# Fitting a nanobody to a FeoA-like domain

The chemical problem at this site was to cover exposed aromatic and proline rings while also accommodating the acidic, basic and amide side chains around them. The target was a ferrous iron transporter FeoA-like domain-containing protein from unclassified Elusimicrobiota, and the binder was a nanobody.

Target sequence: MSLDQLKNGQSAVVFGYDPALAAERRERFEDIGLVVNTPIRRQSQAPLGDPVIFLVRGLRLCLRRKEARHIYVRPCD

Starting nanobody: DVQLQESGGGLVQAGGSLRLSCAASGSISSLDILGWWRQAPGKEREFVARISNLGLTNLADSVKGRFTISIDSAENTLALQMNRLKPEDTAVYYCFAFSRNSYWGQGTQVTVSS

This is the structural model for those sequences.
Amino acid sequence: MSLDQLKNGQSAVVFGYDPALAAERRERFEDIGLVVNTPIRRQSQAPLGDPVIFLVRGLRLCLRRKEARHIYVRPCD
Amino acid sequence: DVQLQESGGGLVQAGGSLRLSCAASGSISSLDILGWWRQAPGKEREFVARISNLGLTNLADSVKGRFTISIDSAENTLALQMNRLKPEDTAVYYCFAFSRNSYWGQGTQVTVSS
Repeated sequence: MSLDQLKNGQSAVVFGYDPALAAERRERFEDIGLVVNTPIRRQSQAPLGDPVIFLVRGLRLCLRRKEARHIYVRPCD
Repeated sequence: DVQLQESGGGLVQAGGSLRLSCAASGSISSLDILGWWRQAPGKEREFVARISNLGLTNLADSVKGRFTISIDSAENTLALQMNRLKPEDTAVYYCFAFSRNSYWGQGTQVTVSS
């Protein structure tokens, strides 16, 4: 599944990215800790439903749903 | 290596329908992500639709409500049902799979005439 499909309270592990990502966007995701095998949990979203708030290594990460859909995850619960 | 082969492309009038199929050399159920991308002349390849091994789908905004992606496990094929086709849908459509690596088919031409 992609990260934008994770439900609030669910956890998953990153396993890949869309093939069409520009190198700069991939590097940005990696710089904020969204690398392969990274645990991630969906916590909440902004009042309008976007951006979405995730927990990664104990830090809050805000991603728009259109950005999150480029990140492939496997649910772990 | 996974080999992917598209079929079902062709010429259709606007408002018409086509169904694309993609056969895989290995079990489709062993692949984590399956999907369709397309490339129009002079443009970059763009995302169309994706389905995970959990059955969850994503569609590009431009095709939502018109296209449906599905897996036929018995026939070991990925399908794209394209309805209410528009001239803007004219492109070469590529089957795509991801597991540890990305795999691409050779493409099938879809042409929508006005």

All structures and outcomes here were computed, and none was checked by experiment. Numbering runs sequentially along each chain rather than following an antibody scheme.

The target presented F15, Y72 and R74 on strands, M1, S2, D18 and P19 in loops, and D4, Q5 and R69 in helices. Each candidate was made from the best design so far, the incumbent, and compared with it. All mutations were in the binder.

## CDR2 and the central aromatic patch

The first candidate combined L56S and N58T in CDR2, where L56 rested on target M1 and N58 only grazed target S2, D4 and Q5. Carrying both, the nanobody was predicted to be a weaker binder than the starting design, which stayed the incumbent. No reliable bound arrangement emerged. Losing leucine's nonpolar surface was a plausible cost, but the two mutations were not separated.

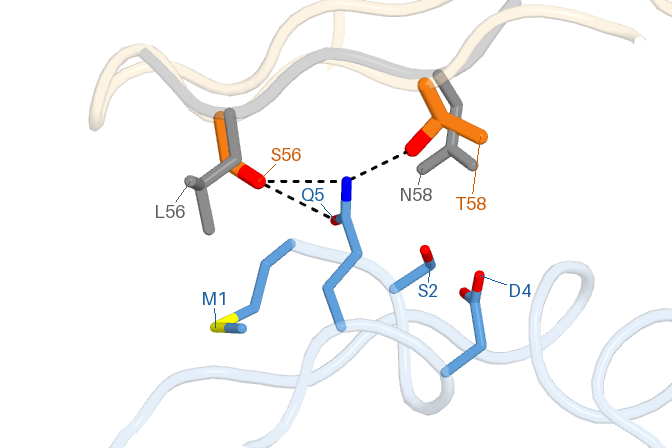
L56S and N58T near target M1, S2, D4 and Q5, with old side chains in gray, new ones in orange and target residues in blue. Throughout, dashed lines are the polar contacts of just the one model drawn; a bond that most other predictions lack is treated as absent in the text.

F98M changed a CDR3 ring that lay against target F15, G16 and Y72. When it was introduced, predicted binding improved, and this candidate became the incumbent. Methionine kept the F15 and Y72 contacts, while binder I33 traded target F15 for M1 and binder S52 also met M1. A flexible nonpolar chain may have fitted the aromatic patch more easily than a rigid ring.

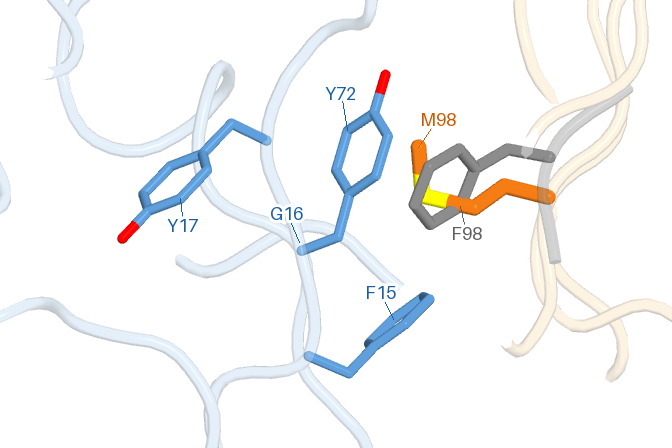
F98M beside target F15, G16, Y17 and Y72.

S52Y replaced the small CDR2 serine now touching target M1. The computed verdict was greatly reduced binding, so serine stayed. The candidate could not be placed with confidence, perhaps because there was no room for a phenol ring so close to M1.

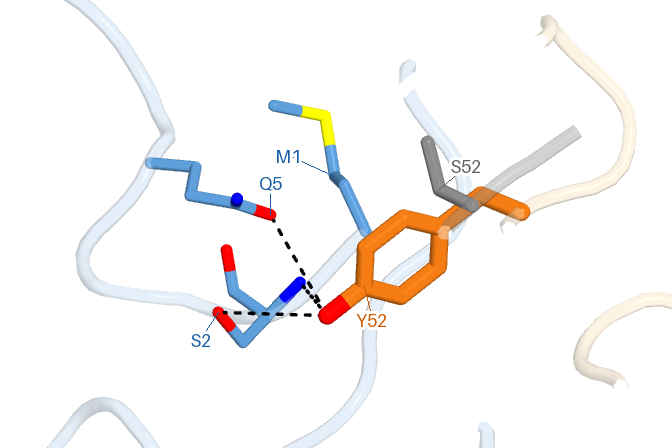
S52Y with target M1, S2 and Q5.

F96Y put a hydroxyl on the CDR3 ring that sat against target P19. Adding it was expected to make binding weaker, and it was dropped. Tyrosine still covered P19, and binder N58 gained a hydrogen bond to target S2, so the contacts did not explain the loss. One possibility was the cost of partly burying a polar group.

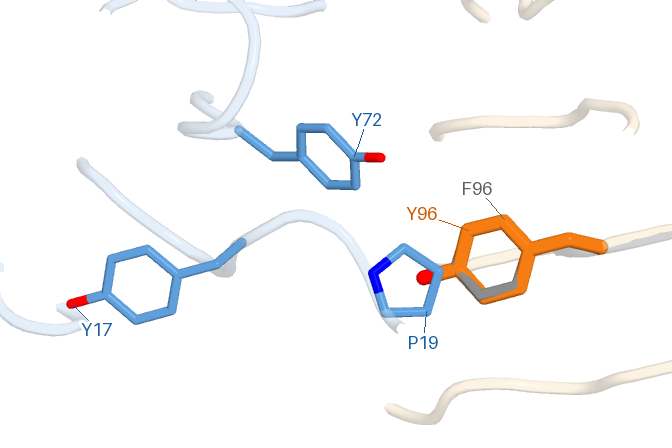
F96Y near target Y17, P19 and Y72.

## Around target Y72 and R74

I33L and R50K came together. In CDR1, I33 touched target M1 and Y72. In CDR2, R50 formed a salt bridge with target D18, hydrogen-bonded to S2 and the R69 backbone, and leaned on Y72. This pair within the binding region strongly disfavored modelled binding and was discarded. No dependable pose remained to assign blame. Both swaps looked conservative, but leucine branches differently from isoleucine, and lysine offers fewer hydrogen-bond donors than arginine.

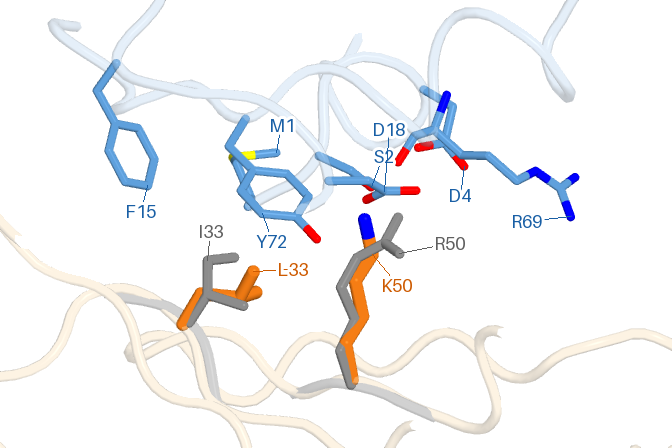
I33L and R50K laid onto the earlier design's pose, near target M1, S2, D18, R69 and Y72.

M98W enlarged the side chain lying on target F15 and Y72. With tryptophan there, the nanobody was predicted to bind far more weakly than the incumbent, which kept M98. Its placement was uncertain, but the order of methionine, then phenylalanine, then tryptophan suggested limited room for rigid bulk.

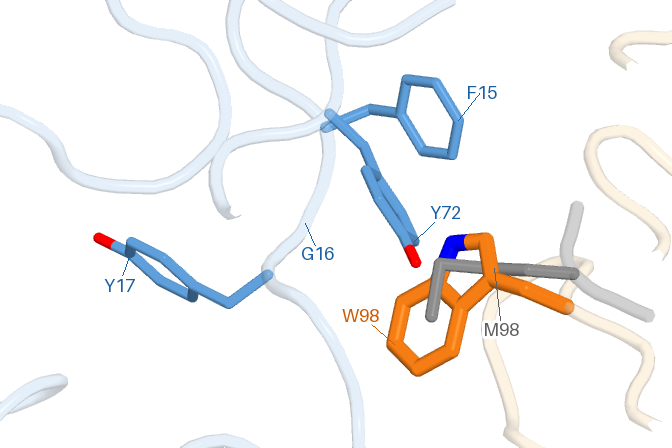
M98W with target F15, G16, Y17 and Y72.

S99L altered a CDR3 serine that only brushed target F15 and R74. Once it was introduced, computed binding weakened, and serine was retained. Leucine made no closer contact, while binder I33 shifted from target M1 back to F15. The extra nonpolar surface apparently found nothing useful to cover.

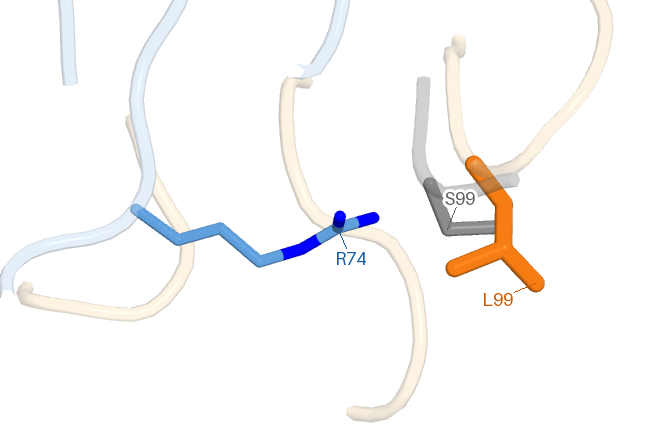
S99L beside target R74.

## CDR2 along the target's N-terminus and D18

L56A trimmed a leucine that, in the incumbent, lay against target M1 and Q5. The predicted verdict was reduced binding, leaving L56 in place. Alanine scarcely reached either residue. Consistent with the earlier candidate containing L56S, this suggested that the position needed enough side chain to span the gap.

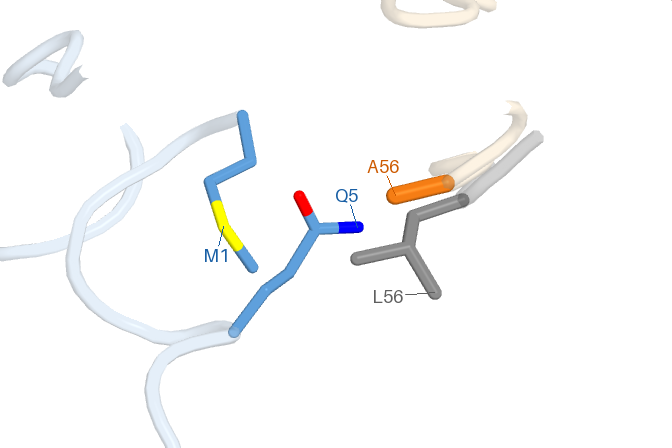
L56A near target M1 and Q5.

R50V with T57R replaced both the arginine engaging target S2, D18, R69 and Y72 and a threonine whose backbone hydrogen-bonded to target Q5. Adding the pair was expected to make binding much weaker, and neither was kept. No trustworthy complex was obtained. Valine could not have preserved the D18 salt bridge, a likely cost, although the bulky arginine at 57 may also have contributed.

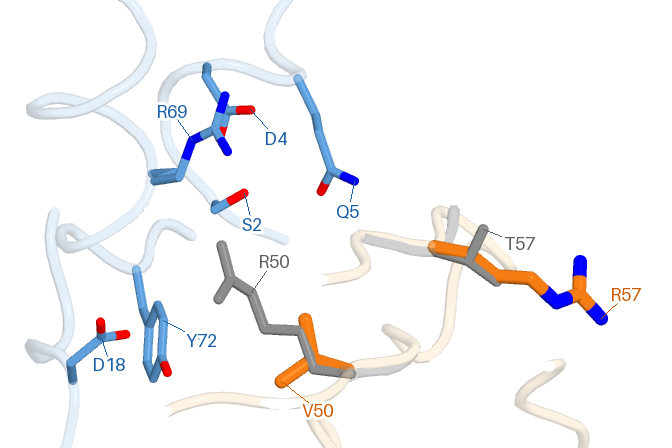
R50V and T57R laid onto the earlier design's pose, with target S2, Q5, D18, R69 and Y72.

Another candidate paired R50K, at that same arginine, with L54Q, at a leucine resting on target P75. Together these CDR2 mutations favored predicted binding, and both passed into the new incumbent. Lysine reproduced arginine's contacts, Q54 only skimmed target M1 and P75, and binder N58 gained hydrogen bonds to target S2 and Q5. Neither mutation could be credited alone. Still, lysine was evidently acceptable here, which pointed to I33L, or its combination with lysine, as the earlier problem.

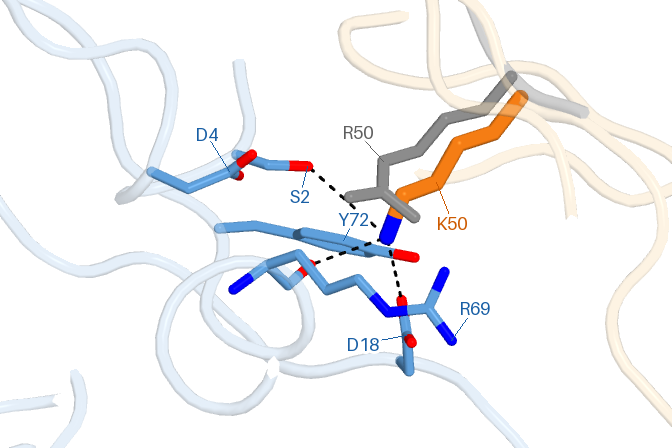
R50K among target S2, D4, D18, R69 and Y72.

## The polar contacts at target R74 and Q5

D32L and S52D removed one carboxylate and introduced another. In CDR1, D32 had touched target F15 and formed a salt bridge with R74, while binder S52 sat against target M1. Carrying these mutations, the nanobody was predicted to be a far weaker binder, so the incumbent stood. Its bound position was unresolved. Losing the salt bridge, pressing a charge against methionine, or both could have been responsible.

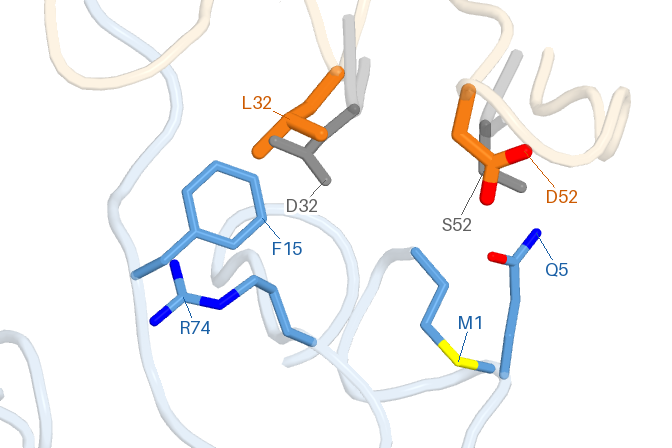
D32L and S52D with target M1, Q5, F15 and R74.

T57N and S99K changed residues that by then both made backbone hydrogen bonds, T57 to target Q5 and S99 to target R74. When they were introduced, modelled binding weakened, and both were set aside. N57 kept its bond, but K99 made only glancing contact with target F15 and R74. The lost bond and a positive charge near arginine were plausible causes, though T57N could not be cleared.

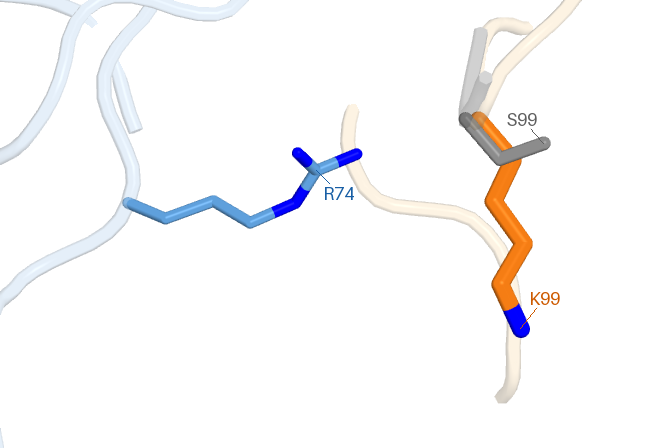
S99K next to target R74.

N58H exchanged the asparagine that hydrogen-bonded to target S2 and Q5. The computed verdict was improved binding, making this candidate the incumbent. Histidine hydrogen-bonded to target D4 and Q5 and also lay against Q5 and R69. Its ring probably helped by offering a flat packing surface while keeping the capacity for polar bonds.

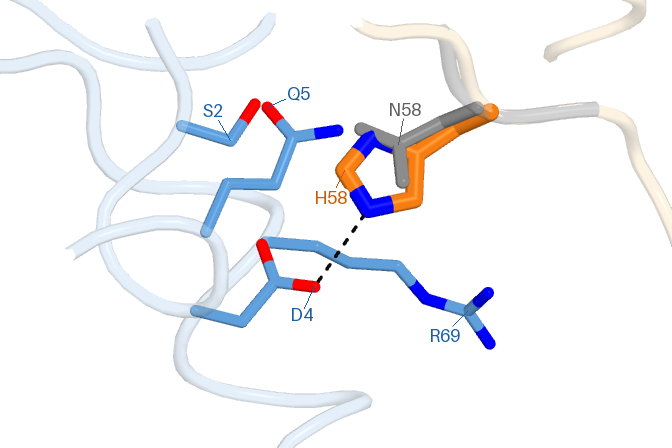
N58H among target S2, D4, Q5 and R69.

## CDR1 and the strand face around target F15

S29D changed a CDR1 serine with no persistent target contact. Adding it was expected to leave binding about the same, and it was not carried forward. Aspartate found no steady partner either, presumably because it remained in solvent.

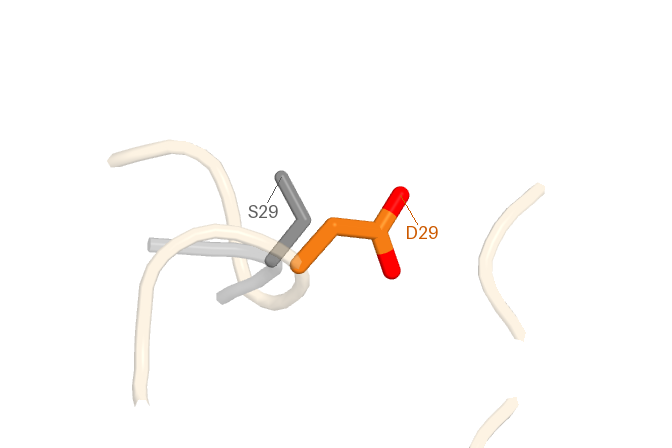
S29D, with no target residue close enough to be drawn.

M98D put a short, charged side chain where methionine covered target F15 and Y72. This mutation within the binding region strongly disfavored predicted binding, so methionine stayed. No convincing pose was found. A carboxylate is costly to strip of water, and the two aromatic side chains probably offered little in return.

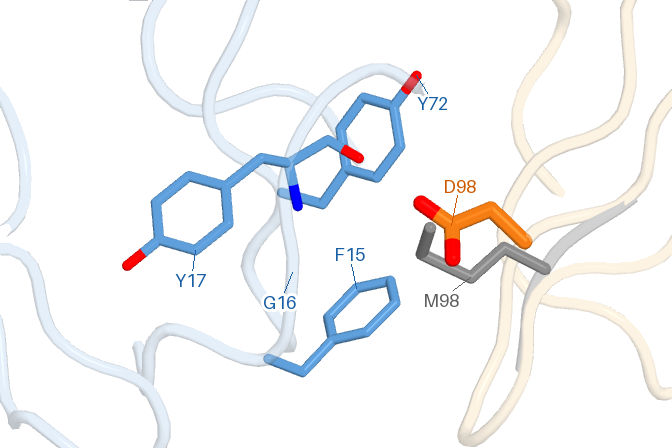
M98D laid onto the earlier design's pose, beside target F15, G16, Y17 and Y72.

D32Y and I33M changed adjacent CDR1 residues, the first engaging target F15 and R74 and the second touching target M1 and Y72. Carrying both, the nanobody was predicted to bind much more weakly than the incumbent, and the pair was rejected. The new contacts could not be established. Both candidates that removed D32 fared very poorly, hinting that its salt bridge mattered, but each included a second mutation.

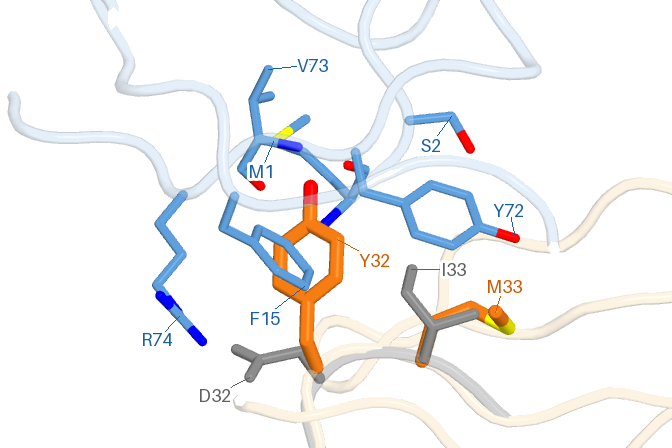
D32Y and I33M laid onto the earlier design's pose, near target M1, F15, Y72 and R74.

## The interface as a whole

The best design carried F98M, R50K, L54Q and N58H. It was predicted to bind far better than the starting nanobody, with moderate confidence in the modelled interface.

Final nanobody: DVQLQESGGGLVQAGGSLRLSCAASGSISSLDILGWWRQAPGKEREFVAKISNQGLTHLADSVKGRFTISIDSAENTLALQMNRLKPEDTAVYYCFAMSRNSYWGQGTQVTVSS

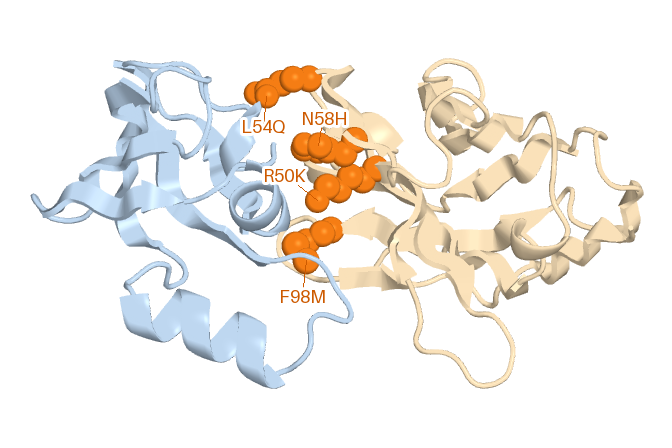
The whole final complex, with the target in pale blue, the binder in pale orange and side chains that differ from the start as orange spheres.

For the nonpolar contacts, the predictions favored a flexible methionine at binder position 98 over target F15 and Y72, with binder I33 alongside on M1 and Y72. Target P19 was covered by binder F96 and the framework residues W37 and W104, though those tryptophans were never varied. Near the target's N-terminus, a small residue at 52 and leucine's reach at 56 were preferred.

For the polar contacts, the favored design placed a positive side chain at 50 opposite target D18, aspartate at 32 opposite target R74, and histidine at 58 beside target D4 and Q5. Binder T57 and S99 added backbone hydrogen bonds. The evidence for positions 32, 33, 50 and 57 came only from paired mutations and was therefore less direct.

The predictions argued most strongly against tryptophan or aspartate at 98 and tyrosine at 52, and less sharply against a hydroxyl on F96, a shortened side chain at 56, or leucine at 99.